Q: The target is UPF0102 protein A2X78_03900 from Gammaproteobacteria: MRQNNQRFLGQLAEKAAAAYLQKQGLKLLSANYNCKMGEIDIIMQQGEIYVFVEVRYREGDDCGSSLESVTRAKQNKIIRAAKFYLLENNLYDKKICRFDVVSSKPYAKDSEILWIKDAFWVKY

The starting nanobody is: QVQLQESGGGLVQAGSSLRLACAATGSIDSIYANGWYRQAPGKQRGMVAIINSDGRTLYADSVKGRFTISRDNAKNTVYLQMNSLKPEDTATYYCHALIRSRTEDGVIWTIYWGQGTQVTVSS

In silico complex, binder last:
């Protein structure tokens, strides 16, 4: 019961995040990308830059905690999935990429969206 | 372009019922989800009920068992049946739609909101 409600709300928050990012000029390439290395909520393109987006659902939450809630383990899974996406599409080492976090709500208004560009990055 | 038109609000006594309707018109590709939010003066906007294209529903705890959301896909209209109304239900009720549009460049998600309809419940 509770798990199904959270998945449903999360999907709506993801769509609200996508809608917001598209209004900011980004092109949607993929939603809910899954591969053997992990999952990516949204993959966008801003000009030549590939943007991998993690969406955090926060009902009534302040924006200050969103970055801290993406653990290093989660970041690493996202990075591995992004590498797989880039390799799969012959883009690895050819395109600049970026990892963003968006804090969103179901049916969020623009003022309720927090977009943190370059929220985390690949470590060597 | 999509326009959402709410109707059915009004002034009623506690214990009464009302049925809100929200009709969607315009260039509608695919409605992914519809819902209702409400806002009372001095309060934040709160979710009331949501229905997705698969018919799954979600209700705020404060309205569960009293309100029912439903959709008529042929009319692109979503309804909120509100029974056993309480003064605490007094608010402006806004419908919303999450629309999926296909373009040459891919899929675009857009959120539309109605202008709101007032529901006032007197004791």
């Amino acid at each position: 019961m509770r798990q199904n409600n959270q998945r449903f709300l999360g999907q709506l928050a993801e769509k609200a995040a996508a809608a917001y990012l598209q209004k900011q000029g980004l092109k949607l390439l993929s939603a809910n990308y899954n591969c053997k290395m992990g999952e990516i909520d949204i993959i966008m393109q801003q000009g030549e830059i590939y943007v991998f987006v993690e969406v955090r659902y926060r009902e009534g939450d302040d924006c200050g905690s969103s970055l801290e809630s993406v653990t290093r383990a989660k970041q690493n899974k996202i990075i591995r999935a992004a590498k797989f996406y880039l390799l799969e599409n012959n883009l690895y080492d050819k395109k600049i990429c970026r990892f963003d976090v968006v804090s969103s709500k179901p049916y969020a208004k623009d003022s309720e969206i927090l977009w943190i560009k370059d929220a985390f990055w690949v470590k060597y | 372009q999509v326009q959402l038109q709410e109707s059915g609000g009004g002034l009623v006594q506690a214990g009464s019922s009302l049925r809100l309707a929200c009709a969607a018109t315009g260039s509608i590709d695919s409605i992914y989800a519809n819902g209702w939010y409400r806002q009372a003066p001095g309060k934040q906007r709160g979710m009331v009920a949501i229905i997705n294209s698969d018919g799954r529903t979600l209700y705020a705890d404060s309205v569960k068992g009293r309100f029912t959301i439903s959709r008529d896909n042929a009319k692109n209209t979503v309804y909120l049946q509100m029974n056993s109304l309480k003064p605490e239900d007094t608010a402006t009720y806004y419908c919303h739609a999450l629309i999926r549009s296909r373009t040459e460049d891919g899929v675009i998600w857009t959120i539309y909101w109605g202008q709101g309809t007032q529901v006032t419940v007197s004791s």

A: Every structure and every effect on binding here is computed rather than measured.

Q: Numbering sequentially along each chain, binder Leu58 in CDR2 rests against target Asn5, Phe8 and Leu9, and binder Ile111 in CDR3 against target Ala16 and Tyr107. How would a design carrying L58R+I111M fare?

A: Likely far worse than its parent, the starting nanobody. No reliable binding arrangement emerges. A charge beside the target's oily Phe8 and Leu9 may be costly, but the two swaps cannot be judged separately.

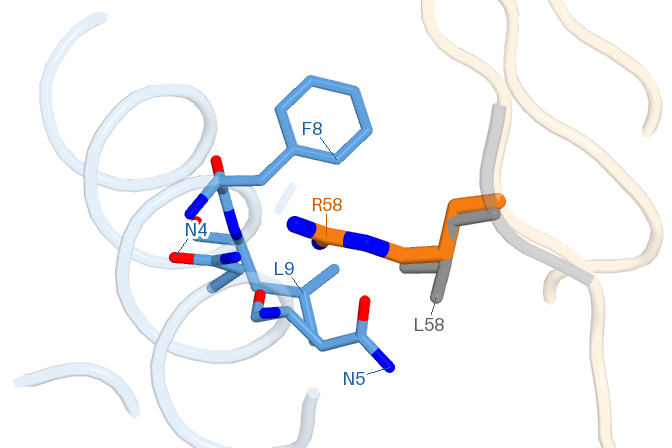
L58R is overlaid on the parent's pose, with the old side chain gray, the new one orange, and target Asn4, Asn5, Phe8 and Leu9 blue. Only one of the repeated predictions is pictured each time, with dashes for its possible hydrogen bonds; a bond that most other predictions lack is treated as absent in the text.

Q: Binder Val107 in CDR3 makes a backbone hydrogen bond to target Gln22. Does V107M improve or worsen binding?

A: It is predicted to worsen it greatly, leaving the binder's placement uncertain. The contacts don't explain this, since methionine offers the same backbone.

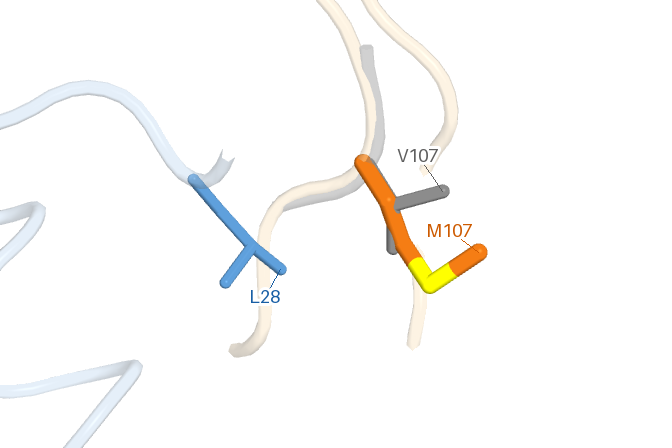
V107M is shown with target Leu28.

Q: Binder Ala33 in CDR1 has a backbone hydrogen bond to target Tyr107, and binder Arg56 in CDR2 lies against target Phe8. Should I prioritize A33M+R56P?

A: No, predicted binding falls steeply, with no convincing complex. Methionine might crowd the interface, or proline might distort CDR2.

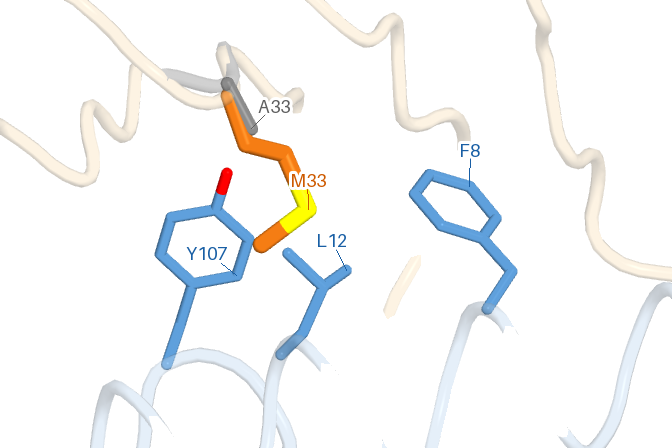
A33M is overlaid on the parent's pose with target Phe8, Leu12 and Tyr107.

Q: Binder Asn34 in CDR1 only grazes target Tyr107. Would N34E tighten or loosen the grip?

A: Neither, likely. Glu34 makes a backbone hydrogen bond to that tyrosine, but it brings no evident benefit, so the parent stays.

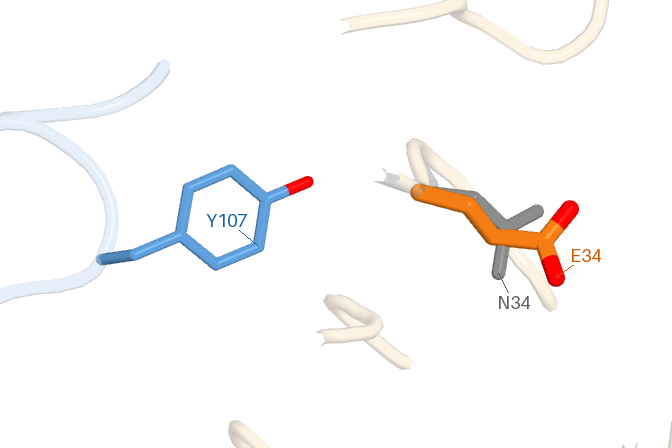
N34E is shown with target Tyr107.

Q: Binder Leu58 touches target Asn5, Phe8 and Leu9, while binder Leu98 in CDR3 touches target Lys15 and Tyr107. Give me a call on L58I+L98M: keep, cut, or indifferent?

A: Keep; predicted binding improves, and this becomes the parent. Both new residues retain the same partners. They may fit the surface better while staying hydrophobic, though neither swap can take the credit alone.

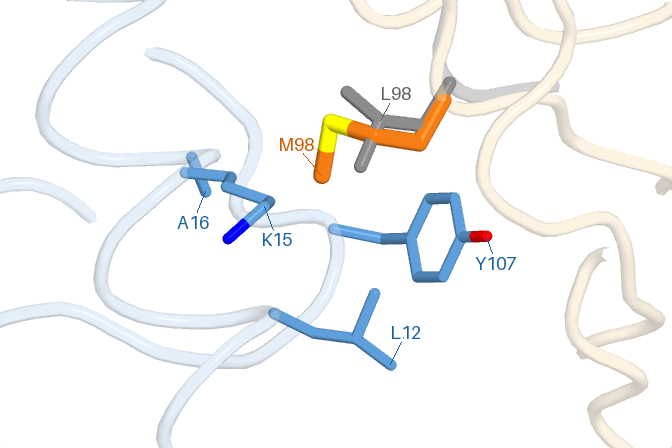
L98M is shown with target Leu12, Lys15, Ala16 and Tyr107.

Q: Binder Ile58 now covers target Asn5, Phe8 and Leu9, and binder Ile111 meets target Ala16 and Tyr107. How would I58L+I111P compare with the parent?

A: Likely much worse, with no dependable placement on the target. Leu58 is tolerated in the starting design, so suspicion falls on Pro111, which restricts the backbone and removes a hydrogen-bond donor.

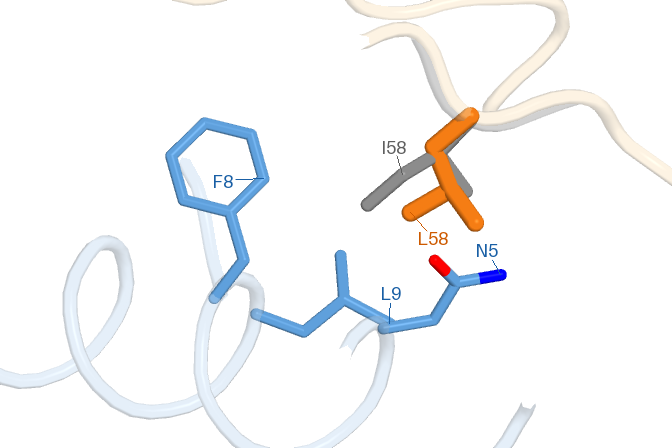
I58L is overlaid on the parent's pose with target Asn5, Phe8 and Leu9.

Q: Binder Ile58 sits on that same patch, and binder Thr110 in CDR3 just brushes target Ala19. Can you tell me whether I58D+T110V improves or worsens binding?

A: It worsens it sharply in the prediction, and no clear binding mode remains. Burying aspartate against target Phe8 and Leu9 is a plausible cause, although T110V may contribute.

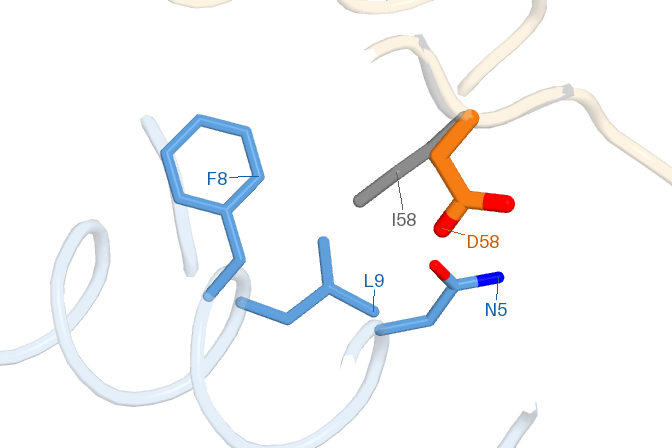
I58D is overlaid on the parent's pose with target Asn5, Phe8 and Leu9.

Q: Binder Tyr32 in CDR1 lies across target Phe8, Leu12 and Lys15 and hydrogen-bonds to Gln11. Is Y32L a design to prioritize?

A: No, expected binding falls. The binder adopts a different pose, with Leu32 against target Ile116 and Ala119. Leucine lacks both the broad ring and the hydroxyl, which probably help hold the binder on the original helix.

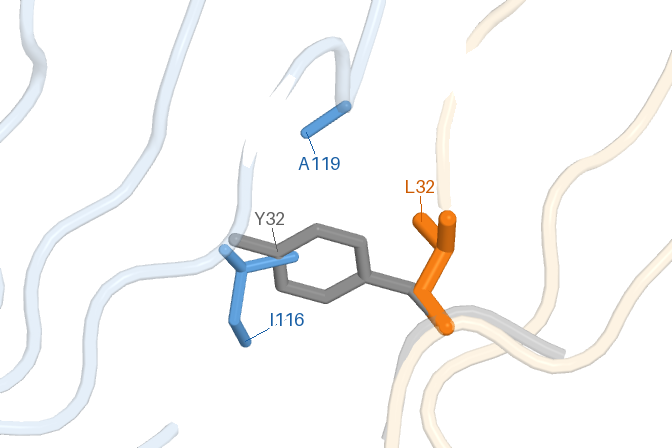
Y32L is shown with target Ile116 and Ala119, with the parent overlaid on the new pose.

Q: Binder Ile58 contacts target Asn5, Phe8 and Leu9. Binder Trp109 in CDR3 leans on target Lys15 and Ala19, with a backbone hydrogen bond to Gln22. Would I58V+W109H tighten or loosen the grip?

A: Loosen it greatly, by prediction, with no trustworthy complex to inspect. Both swaps shrink a side chain, so lost hydrophobic coverage at either site could be responsible.

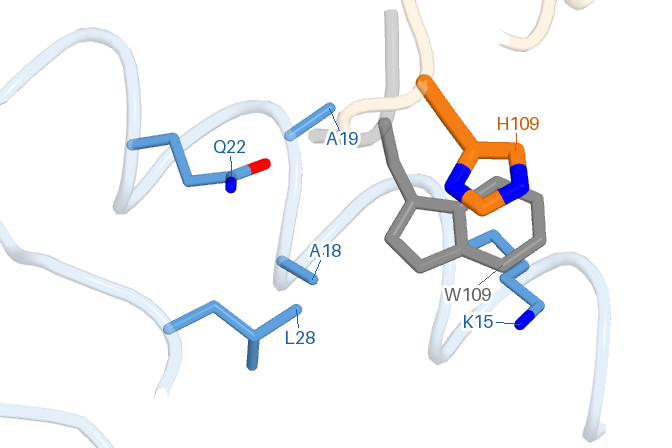
W109H is shown with target Lys15, Ala18, Ala19, Gln22 and Leu28.

Q: In the current parent, binder Arg56 makes only glancing contact with target Asn4. Keep, cut, or indifferent on R56Y?

A: Keep; modelled binding improves, making this the new parent. Tyr56 settles against target Asn4 and Phe8 and hydrogen-bonds to both the backbone and side chain of Asn5. An uncharged ring plausibly suits the Phe8 surface better than arginine does.

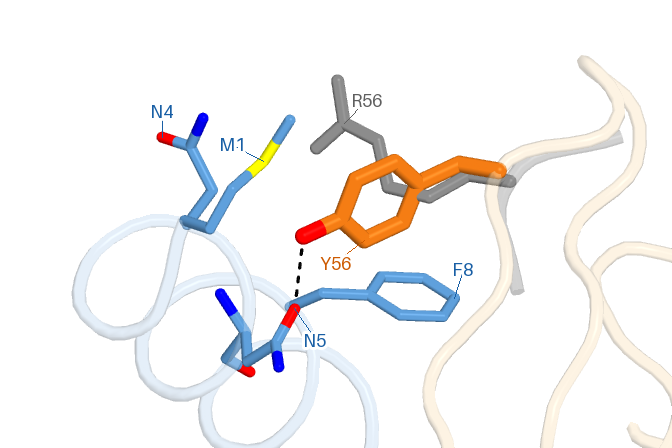
R56Y is shown with target Met1, Asn4, Asn5 and Phe8.

Q: Binder His96 in CDR3 sits against target Tyr107. Were the binder to carry H96W, how would it fare?

A: Likely better than the parent, which it replaces. Trp96 reaches both target Leu12 and Tyr107, suggesting that the larger ring fills space between the helix and the loop.

Its neighbors adjust too. Binder Tyr37 trades a hydrogen bond to the backbone of target Pro106 for one to Lys109, and binder Met98 shifts from target Tyr107 to Leu12. Target Tyr107 gains contact with binder Arg45 but loses its bond to the backbone of binder Ala33.

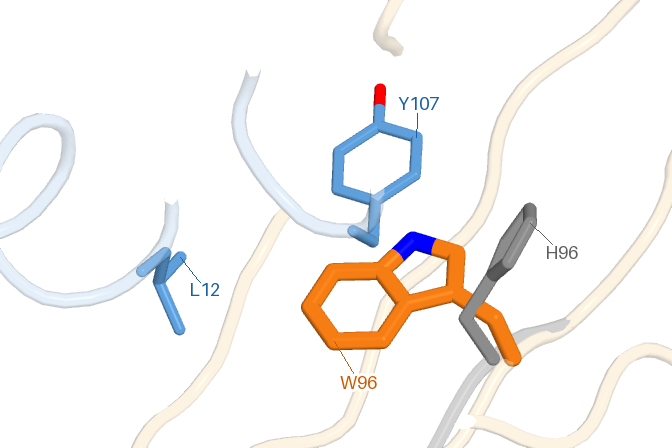
H96W is shown with target Leu12 and Tyr107.

Q: Binder Met98 now nestles against target Leu12, Lys15 and Ala16. Does M98I improve or worsen binding?

A: Neither; the prediction looks neutral, and Met98 stays. Ile98 keeps only target Lys15, and binder Trp96 loses target Leu12, while binder Trp113 gains a hydrogen bond to the backbone of target Tyr107. These changes may offset each other.

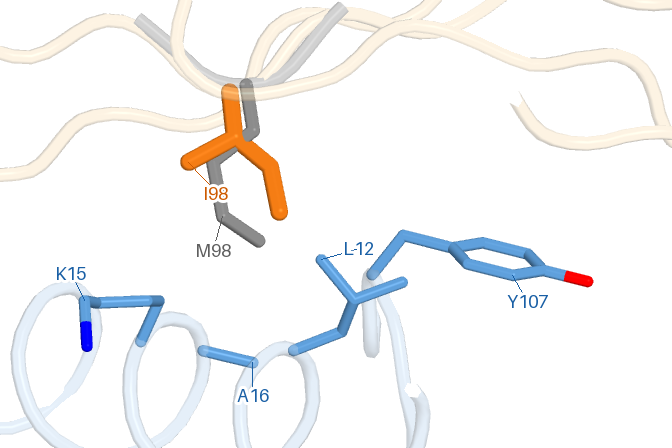
M98I is shown with target Leu12, Lys15, Ala16 and Tyr107.

Q: Binder Tyr56 touches target Asn4, Asn5 and Phe8, with hydrogen bonds to Asn5. Should I prioritize Y56L?

A: No particular reason; computed binding is about unchanged, so Tyr56 stays. Leu56 touches only target Phe8, which binder Ile50 no longer contacts. The hydrogen bonds therefore seem dispensable, and tyrosine's advantage over arginine may come from uncharged packing against Phe8.

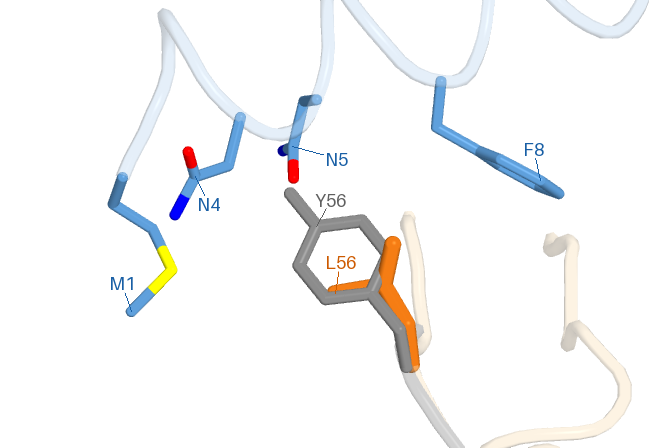
Y56L is shown with target Met1, Asn4, Asn5 and Phe8.

Q: Binder Val107 still bonds through its backbone to target Gln22. Would V107N tighten or loosen the grip?

A: Neither, according to the prediction, and the parent stands. Asn107 preserves that bond, as a backbone contact would allow. Methionine's poor showing here might reflect its greater length, but that swap has a different parent.

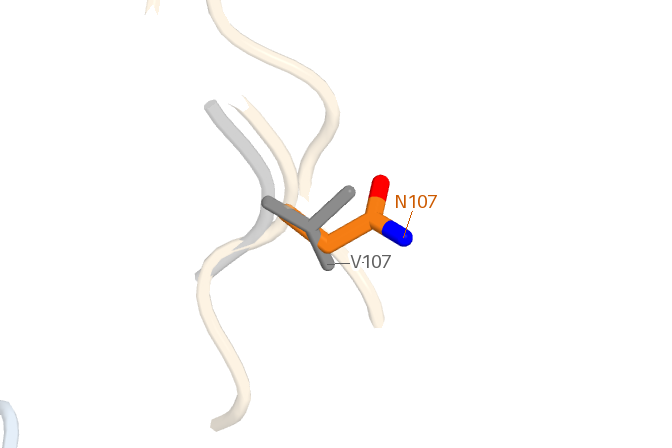
V107N is shown with no target residue near enough to draw.

Q: Back at binder Met98, against target Leu12, Lys15 and Ala16, what is your call on M98K: keep, cut, or indifferent?

A: Cut; predicted binding is far worse, and the binder has no well-defined position. Lysine would probably bury a positive charge on a hydrophobic patch beside the target's own Lys15, a cost that leucine, methionine and isoleucine all avoid.

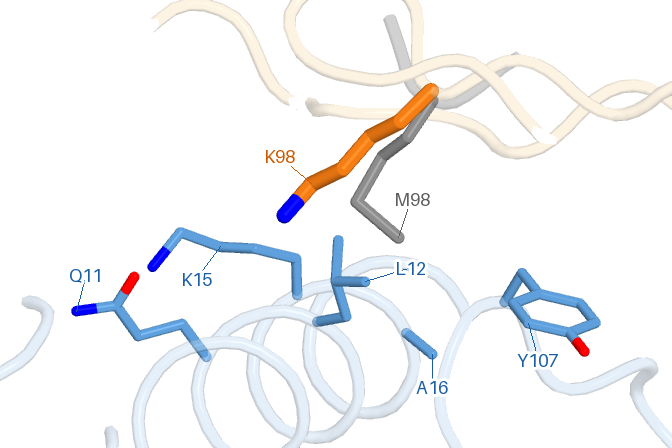
M98K is overlaid on the parent's pose with target Gln11, Leu12, Lys15, Ala16 and Tyr107.

Q: Which design is best overall?

A: The one carrying R56Y+L58I+H96W+L98M. It is predicted to bind far better than the start, with a confidently modelled interface: QVQLQESGGGLVQAGSSLRLACAATGSIDSIYANGWYRQAPGKQRGMVAIINSDGYTIYADSVKGRFTISRDNAKNTVYLQMNSLKPEDTATYYCWAMIRSRTEDGVIWTIYWGQGTQVTVSS

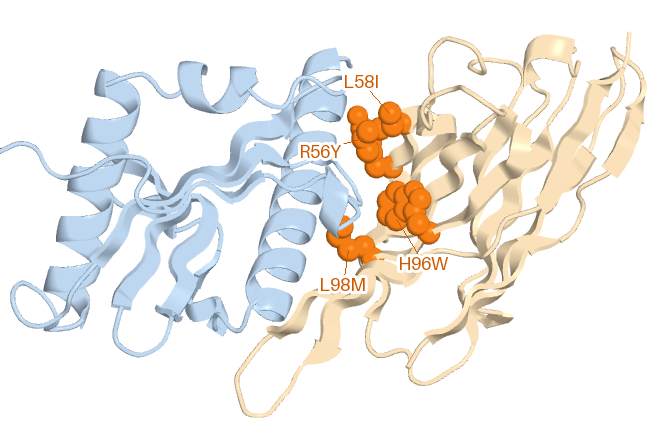
The final complex has the target pale blue, the binder pale orange, and the side chains changed by R56Y+L58I+H96W+L98M as orange spheres.

Q: What does this target want from a binder?

A: The predictions favor aromatic and hydrophobic coverage of the target's helical face from Asn4 to Gln22, especially Phe8, Leu12 and Lys15, together with Tyr107 in the nearby loop.

On the binder, they favor Tyr32 across the helix and Trp96 bridging helix and loop. Position 56 does best with an uncharged side chain against target Phe8, with tyrosine and leucine about equal. Position 58 suits a branched hydrophobic residue such as isoleucine, and 98 takes methionine or isoleucine. Trp109 and Ile111 look worth preserving, though that evidence comes from paired swaps. Binder position 107 contacts the target through its backbone and accepts valine or asparagine.

The predictions disfavor lysine at binder position 98, leucine at 32 and methionine at 107. Less certainly, since each comes with another swap, they argue against a charge at 58, methionine at 33, and proline at 56 or 111. Overall, they appear to reward well-fitted nonpolar contact more than added hydrogen bonds.